# Nanobody variants against an ArsR family transcriptional regulator

The target was a DNA-binding transcriptional regulator of the ArsR family.

Target sequence: MVEQEPDDLDLDAVFQALSHPIRRSILEQLTDGPESVSDLAEPHDVSLPAISKHLRVLEDAGLIDVTKDGTVRRCHLDAVPLSAAFGWLTQYRVFWEDRLDALANHLENENQ

Starting nanobody, numbered sequentially along the chain: EVQLVESGGGLVQPGGSLTLSCAASGSIWGILLMAWYRQAPGKKRELVAEIFSHGEINYMDSVKGRFTISRDNAKNSVYLQMNSLRAEDTAVYYCAALTLRYETFAKSHWGQGTLVTVSS

Predicted starting complex, target first:
């Protein structure tokens, strides 16, 4: 097995996979641990084939892995590509913090 | 949820070394990054080092070259190797993890802290 390297990340595939509300909801469900395909389908008012198509898009983007657990297929979140997308977005946060939020942080002494 | 347990703090002389450890357990699948923060008395909590799940690492300027963050994915643990310690490194060190949460972008989780005292 080859680990995904930062240079091999396909950000286009990741962001494309995230552009659908059902796929975002599936990822949120998986943040609490692996789930079966049927359990992932239940909150959504769509067919099992439609859910399977969404899962294929997520798997092709590297955001989930599917394994067998006995007779049941389970989906596992892989946060690595998501972490890379998050890292890419947050470099722009630092830029804005230098211009806009730096003054607010300067006034906050606070603590707690 | 995610639980974080730090260890490795203690008293050390200037120029000495310590290794901090942080083990994560619970709902770990959505962790985007893990980090070490520190807080000295009367000061704000500040980021010391962070490591993203994709491997990117960042350090604050004052610790570059002296501190090394690393991760053991099999143990869901991160480490902070602190070398060439100085009095100004004295602080409570906190492990933090950031998990994805769509309602708020992300949710932070914190350990209880481990005290590092650098004193001659």
């Amino acid at each position: 097995m080859v680990e995904q390297e930062p240079d091999d990340l396909d950000l286009d595939a990741v962001f494309q996979a995230l552009s659908h509300p059902i796929r975002r909801s599936i990822l949120e469900q998986l943040t609490d641990g692996p789930e079966s395909v049927s359990d992932l389908a239940e909150p959504h008012d769509v067919s099992l084939p439609a859910i399977s198509k969404h899962l294929r898009v997520l798997e092709d983007a590297g955001l989930i892995d599917v394994t067998k657990d006995g007779t049941v297929r389970r989906c596992h979140l892989d946060a690595v590509p998501l972490s890379a997308a998050f890292g890419w977005l947050t470099q722009y946060r630092v830029f804005w913090e230098d211009r806009l939020d730096a003054l607010a942080n300067h006034l906050e002494n606070e603590n707690q | 949820e995610v639980q974080l347990v730090e260890s490795g703090g203690g008293l050390v002389q200037p120029g000495g070394s310590l290794t901090l450890s942080c083990a994560a357990s619970g709902s770990i699948w959505g962790i985007l990054l893990m980090a070490w923060y520190r807080q000295a008395p009367g000061k704000k909590r500040e980021l010391v080092a962070e490591i993203f799940s994709h491997g990117e690492i960042n350090y604050m300027d004052s610790v570059k070259g002296r501190f090394t963050i690393s991760r053991d994915n099999a143990k869901n643990s991160v480490y902070l190797q602190m070398n060439s310690l100085r009095a100004e490194d004295t602080a409570v060190y906190y492990c933090a993890a950031l998990t994805l949460r769509y309602e708020t972008f992300a949710k932070s989780h914190w350990g209880q802290g481990t005290l590092v005292t650098v004193s001659s």

All structures here were predicted, and every outcome was computed from the modelled interface rather than measured.

1. Lysine in place of Tyr102, in the binder's CDR3, was predicted to be tolerated, ranking about level with the starting design. The tyrosine had rested against target Arg24 and Glu28, both in a helix, and the lysine kept only the contact with Glu28. A positive charge beside that acidic residue might have helped, but no salt bridge appeared. The starting design remained the best design so far.

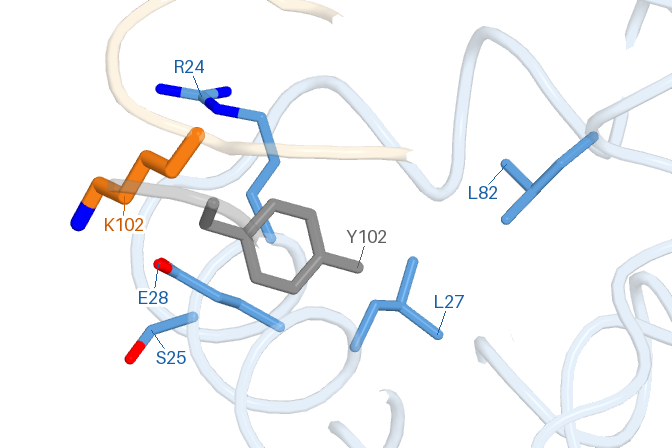
Lysine in place of binder Tyr102, with the old side chain in gray, the new one in orange and target residues, including Arg24 and Glu28, in blue. The close-ups each come from a single predicted structure, whose polar contacts are dashed; the description keeps to bonds found in a majority of the models.

2. Glutamate in place of Gly30 in CDR1, together with arginine in place of Tyr102, gave a predicted loss. Binder Gly30 had only grazed target Thr31, Leu77 and Ala79, while Tyr102 had lain against target Arg24 and Glu28. The variant could not be placed reliably on the target. A charged side chain may have fitted poorly where glycine had none, but neither substitution was tried alone, and both were dropped.

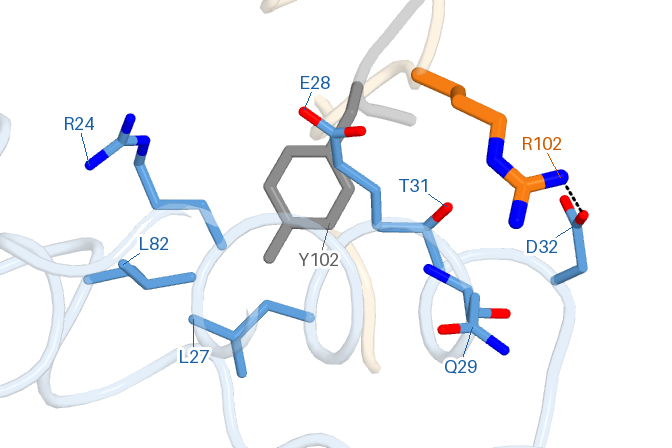
Arginine in place of binder Tyr102, with target residues including Arg24, Glu28 and Asp32.

3. Proline in place of Leu33, in CDR1, was expected to reduce affinity. The leucine had packed against Phe86 on a target helix, and with proline there was no dependable model of the complex. Proline reaches less far, restricts the backbone and lacks an amide hydrogen, so it may have disturbed both the nonpolar contact and the local fold. Leu33 was kept.

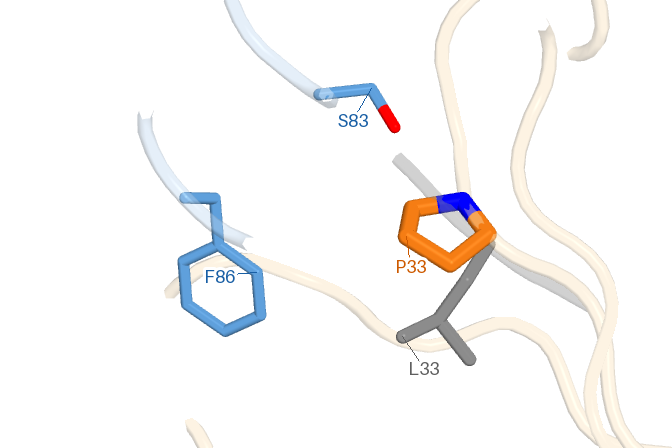
Proline in place of binder Leu33, laid onto the earlier design's pose beside target Ser83 and Phe86.

4. A design with methionine in place of His54 in CDR2 and asparagine in place of Tyr102 in CDR3 came out as a predicted loss. The histidine had packed against target Ser83 and Ala84 and made hydrogen bonds with both. The variant's position on the target was uncertain. Methionine cannot reproduce the hydrogen bonds of a histidine ring, which was a plausible cause, although the asparagine may also have contributed. Neither was retained.

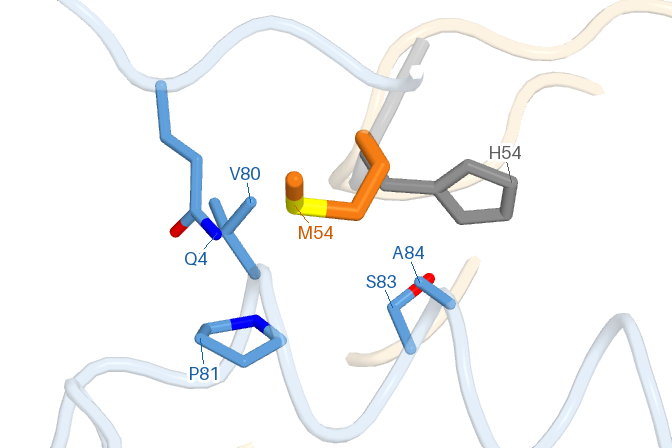
Methionine in place of binder His54, laid onto the earlier design's pose, with target residues including Val80, Ser83 and Ala84.

5. Alanine in place of binder Tyr102 was predicted to be advantageous. Like the tyrosine, it packed against target Arg24 and Glu28, but its backbone now also formed hydrogen bonds with both. In CDR1, Trp29 gained a main-chain hydrogen bond to the backbone of target Thr31. A small side chain probably let the loop's backbone approach the helix, which would also fit the lack of benefit from the long lysine. This became the best design so far, and Ala102 was carried forward.

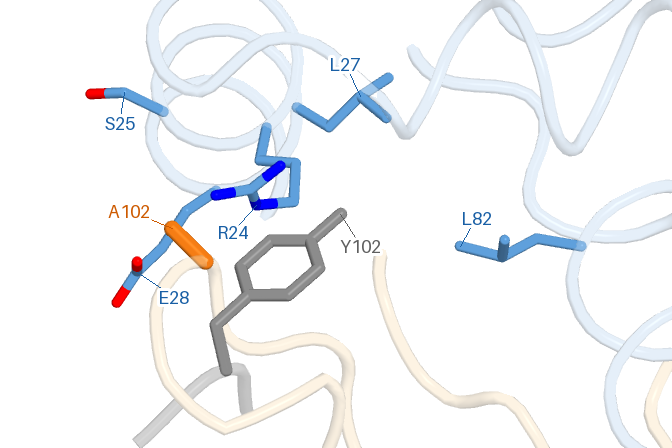
Alanine in place of binder Tyr102, with target residues including Arg24, Leu27 and Glu28.

6. Valine in place of Arg101, in CDR3, was predicted to be damaging. The arginine had formed a salt bridge with target Glu28, which the short, uncharged valine hardly reached. The binder shifted, losing the hydrogen bond from Ala102 to target Arg24, the packing of Leu32 against target Ser83 and that of Leu100 against target Leu82. A new salt bridge between binder Arg45 and target Glu108 evidently did not compensate. Either the lost charge pair or the effect of a beta-branched residue on the loop could have been responsible. Arg101 stayed.

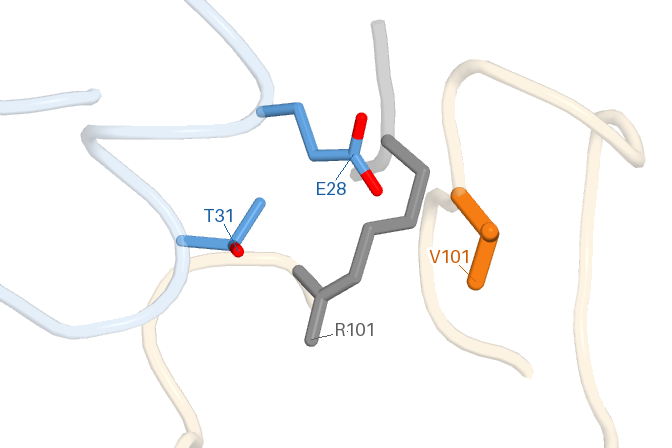
Valine in place of binder Arg101, with target Glu28 and Thr31.

7. Glutamate in place of Ile28, in the binder's CDR1, produced a large predicted loss. The isoleucine had made only glancing contact with target Thr31, yet the variant had no trustworthy bound arrangement. So marginal a contact did not explain the result. The nonpolar side chain may instead have supported the shape of CDR1 in a way that a charged one could not. The substitution was discarded.

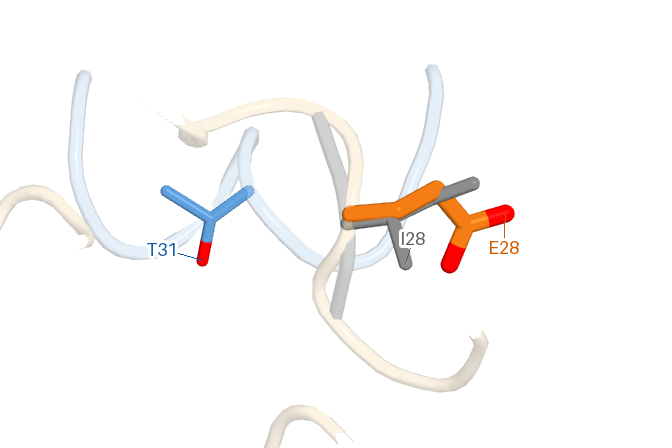
Glutamate in place of binder Ile28, with target Thr31.

8. Aspartate in place of His54, in CDR2, was expected to reduce affinity sharply. The histidine had supplied both packing and hydrogen bonds at target Ser83 and Ala84, whereas the aspartate variant could not be positioned with any certainty. Aspartate is shorter and negatively charged and, like methionine, normally has no side-chain hydrogen bond donor. As a single substitution, it gave more direct evidence than design 4 that histidine suited this site, and His54 was retained.

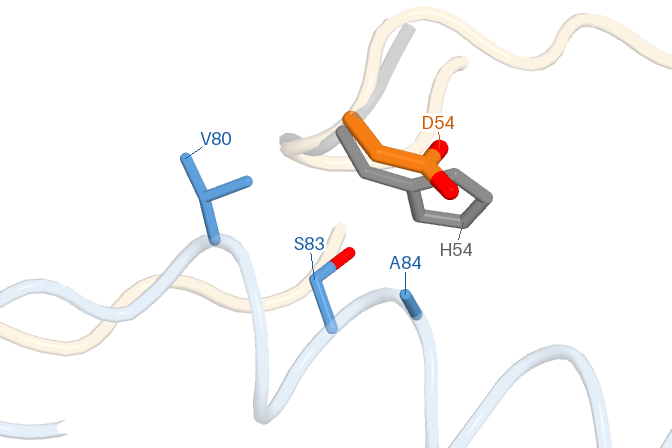
Aspartate in place of binder His54, laid onto the earlier design's pose beside target Val80, Ser83 and Ala84.

9. Tyrosine in place of Ile28 in CDR1, combined with alanine in place of Phe105 in CDR3, was predicted to be severely damaging. Beforehand, Ile28 had brushed target Thr31 and Phe105 had packed against target Phe86; afterwards, no reliable complex emerged. Alanine removed an aromatic partner of Phe86, and tyrosine may have crowded CDR1, but their effects could not be separated. Both were set aside.

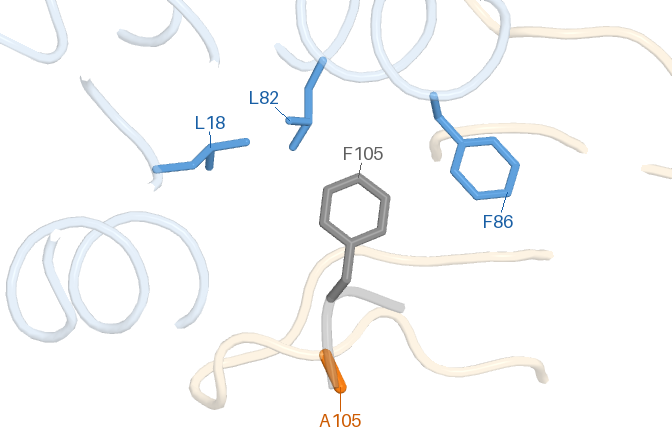
Alanine in place of binder Phe105, laid onto the earlier design's pose beside target Leu18, Leu82 and Phe86.

10. Valine in place of Ile28 in CDR1, combined with tyrosine in place of Leu98 in CDR3, brought a large predicted gain. Val28 only brushed target Thr31, as isoleucine had, and Tyr98 took over the leucine's packing against target Phe86. The new contacts lay elsewhere: binder Phe105 reached target Leu18 and Leu89, and binder Ala106 met target Phe86, although binder Trp29 lost its contact with target Leu77. The aromatic ring may have seated CDR3 better on this nonpolar surface, but neither substitution could be credited alone. Both were carried forward in the new best design so far.

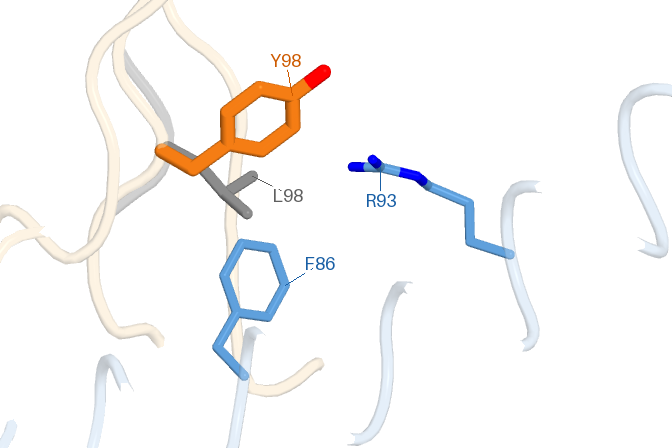
Tyrosine in place of binder Leu98, with target Phe86 and Arg93.

11. With isoleucine in place of Leu33 in CDR1, the result was a large predicted loss. Both residues packed against target Phe86, but in the variant binder Phe105 no longer lay against target Leu18. Branching nearer the backbone may have upset the fit of the side chains around Phe86, though the contacts only partly accounted for so large an effect. Taken with the proline result, this suggested that the shape of leucine mattered, and it was kept.

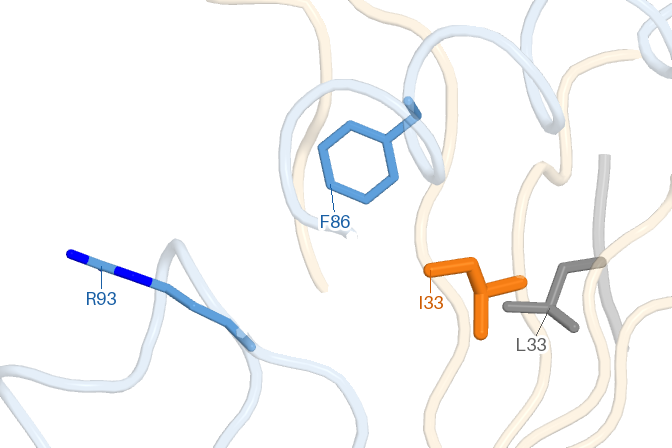
Isoleucine in place of binder Leu33, with target Phe86 and Arg93.

12. Proline in place of binder Val28 was expected to reduce affinity greatly. The valine's faint contact with target Thr31 gave way to no consistent contact at all. Its CDR1 neighbours were also affected: Ser27 stopped packing against Thr31, and Trp29 lost its main-chain hydrogen bond to that residue. Proline probably distorted the loop, in keeping with a mainly structural role for position 28. Val28 remained.

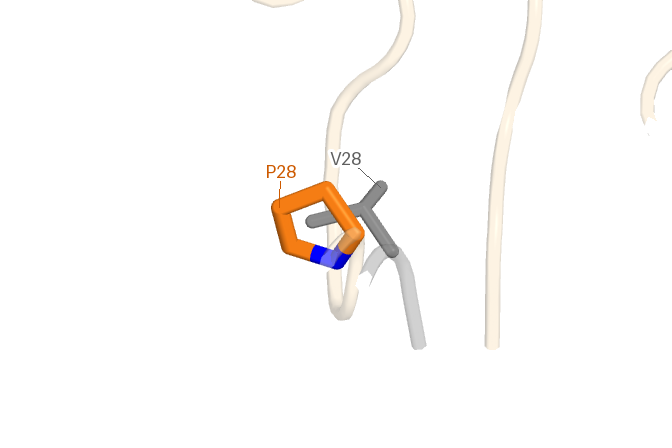
Proline in place of binder Val28, with no target residue near enough to be drawn.

13. Phenylalanine in place of Leu100, in CDR3, was expected to enhance affinity. The leucine had contacted target Leu27, Thr31 and Leu82. The phenylalanine kept Leu27 and Leu82, gave up Thr31 and extended to target Leu18, Arg24 and Glu28. The binder moved, and its Ser27 ceased to pack against target Thr31. The larger, flat ring appeared to fill the space among these helical residues more completely. This became the best design so far, with Phe100 carried forward.

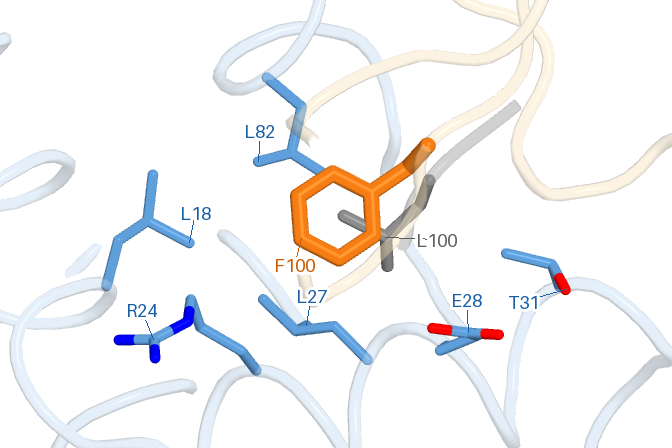
Phenylalanine in place of binder Leu100, with target Leu18, Arg24, Leu27, Glu28, Thr31 and Leu82.

14. Aspartate in place of Glu50, in CDR2, was predicted to be tolerated, with no clear change either way. The glutamate had formed a salt bridge with target Arg93, while the shorter aspartate found no lasting partner on the target, and the pose shifted. The salt bridge therefore seemed dispensable, perhaps because water competes well for such charges. The best design so far kept Glu50.

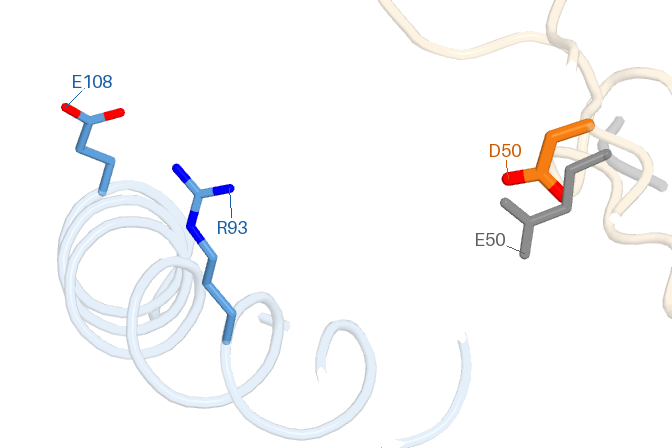
Aspartate in place of binder Glu50, with target Arg93 and Glu108.

15. Histidine in place of binder Arg101 left predicted affinity about the same. By this stage the arginine only skimmed target Glu28 and Thr31, and the histidine, in a shifted pose, skimmed Glu28 alone. The contrast with valine in design 6 may have arisen because there was no longer a salt bridge to lose, or because histidine suited the loop better. The substitution was not adopted.

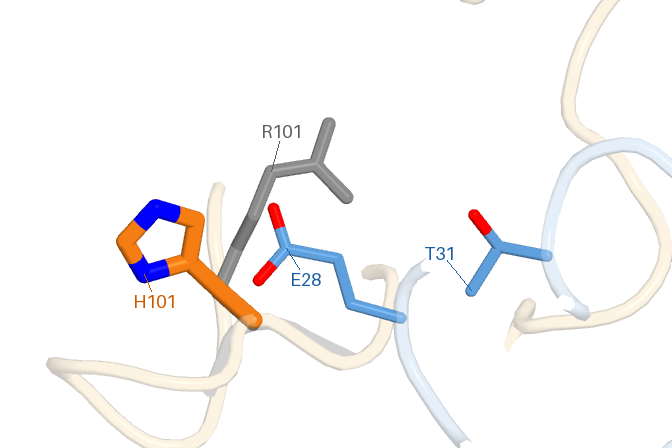
Histidine in place of binder Arg101, with target Glu28 and Thr31.

16. Histidine in place of Trp29, in CDR1, gave neither a clear predicted gain nor a loss. The tryptophan had covered target Thr31, Asp32, Gly33 and Pro34, where a helix runs into a loop. With the binder repositioned, the smaller ring covered only Thr31 and Gly33 but preserved the main-chain hydrogen bond to Thr31. That bond may have mattered more than the full breadth of the tryptophan ring. Trp29 was left in place.

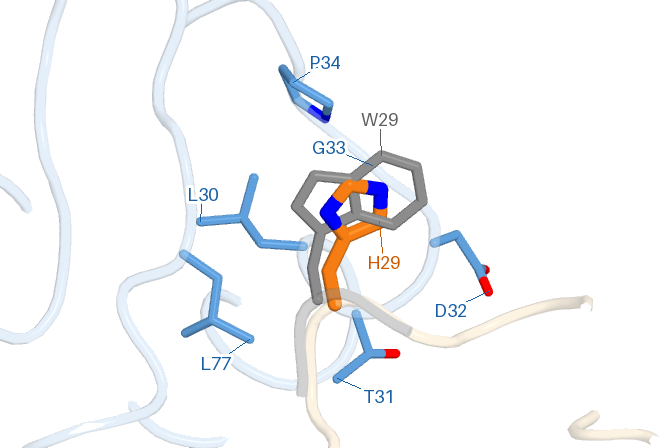
Histidine in place of binder Trp29, with target residues including Thr31, Asp32, Gly33 and Pro34.

The best design overall was design 13, a large predicted gain over the start, with a confidently modelled interface. It carried valine in place of Ile28, tyrosine in place of Leu98, phenylalanine in place of Leu100 and alanine in place of Tyr102.

Final sequence: EVQLVESGGGLVQPGGSLTLSCAASGSVWGILLMAWYRQAPGKKRELVAEIFSHGEINYMDSVKGRFTISRDNAKNSVYLQMNSLRAEDTAVYYCAAYTFRAETFAKSHWGQGTLVTVSS

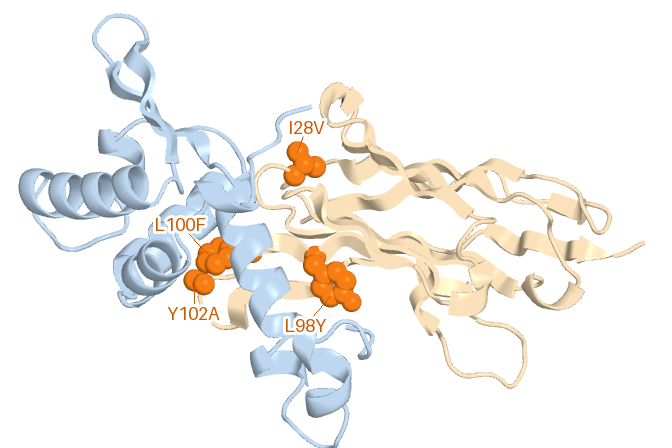
The whole final complex, with the target in pale blue, the binder in pale orange and the side chains that differ from the start as orange spheres.

Against this target, the predictions favored a closely fitted nonpolar and aromatic cluster around target Phe86, built from binder Leu32, Leu33, Phe52, Tyr98, Phe105 and Ala106. Tyr98 was favored as a pair with Val28. Phenylalanine was preferred to leucine at binder position 100, where it spanned target Leu18, Leu27 and Leu82. Among the polar contacts, the predictions favored histidine at binder position 54, bonded to target Ser83 and Ala84, and a small residue at position 102, whose backbone could engage target Arg24 and Glu28. CDR1 fared best with an aliphatic residue at position 28 and the backbone of position 29 bonded to target Thr31.

In the binder, the predictions argued against glutamate or proline at position 28, proline or isoleucine at 33, aspartate at 54 and valine at 101. Glutamate at 30, methionine at 54 and alanine at 105 were suspect, but each was tried only alongside another substitution. There was more latitude for histidine at 29 or 101 and for aspartate at 50, all of which were predicted to be tolerated.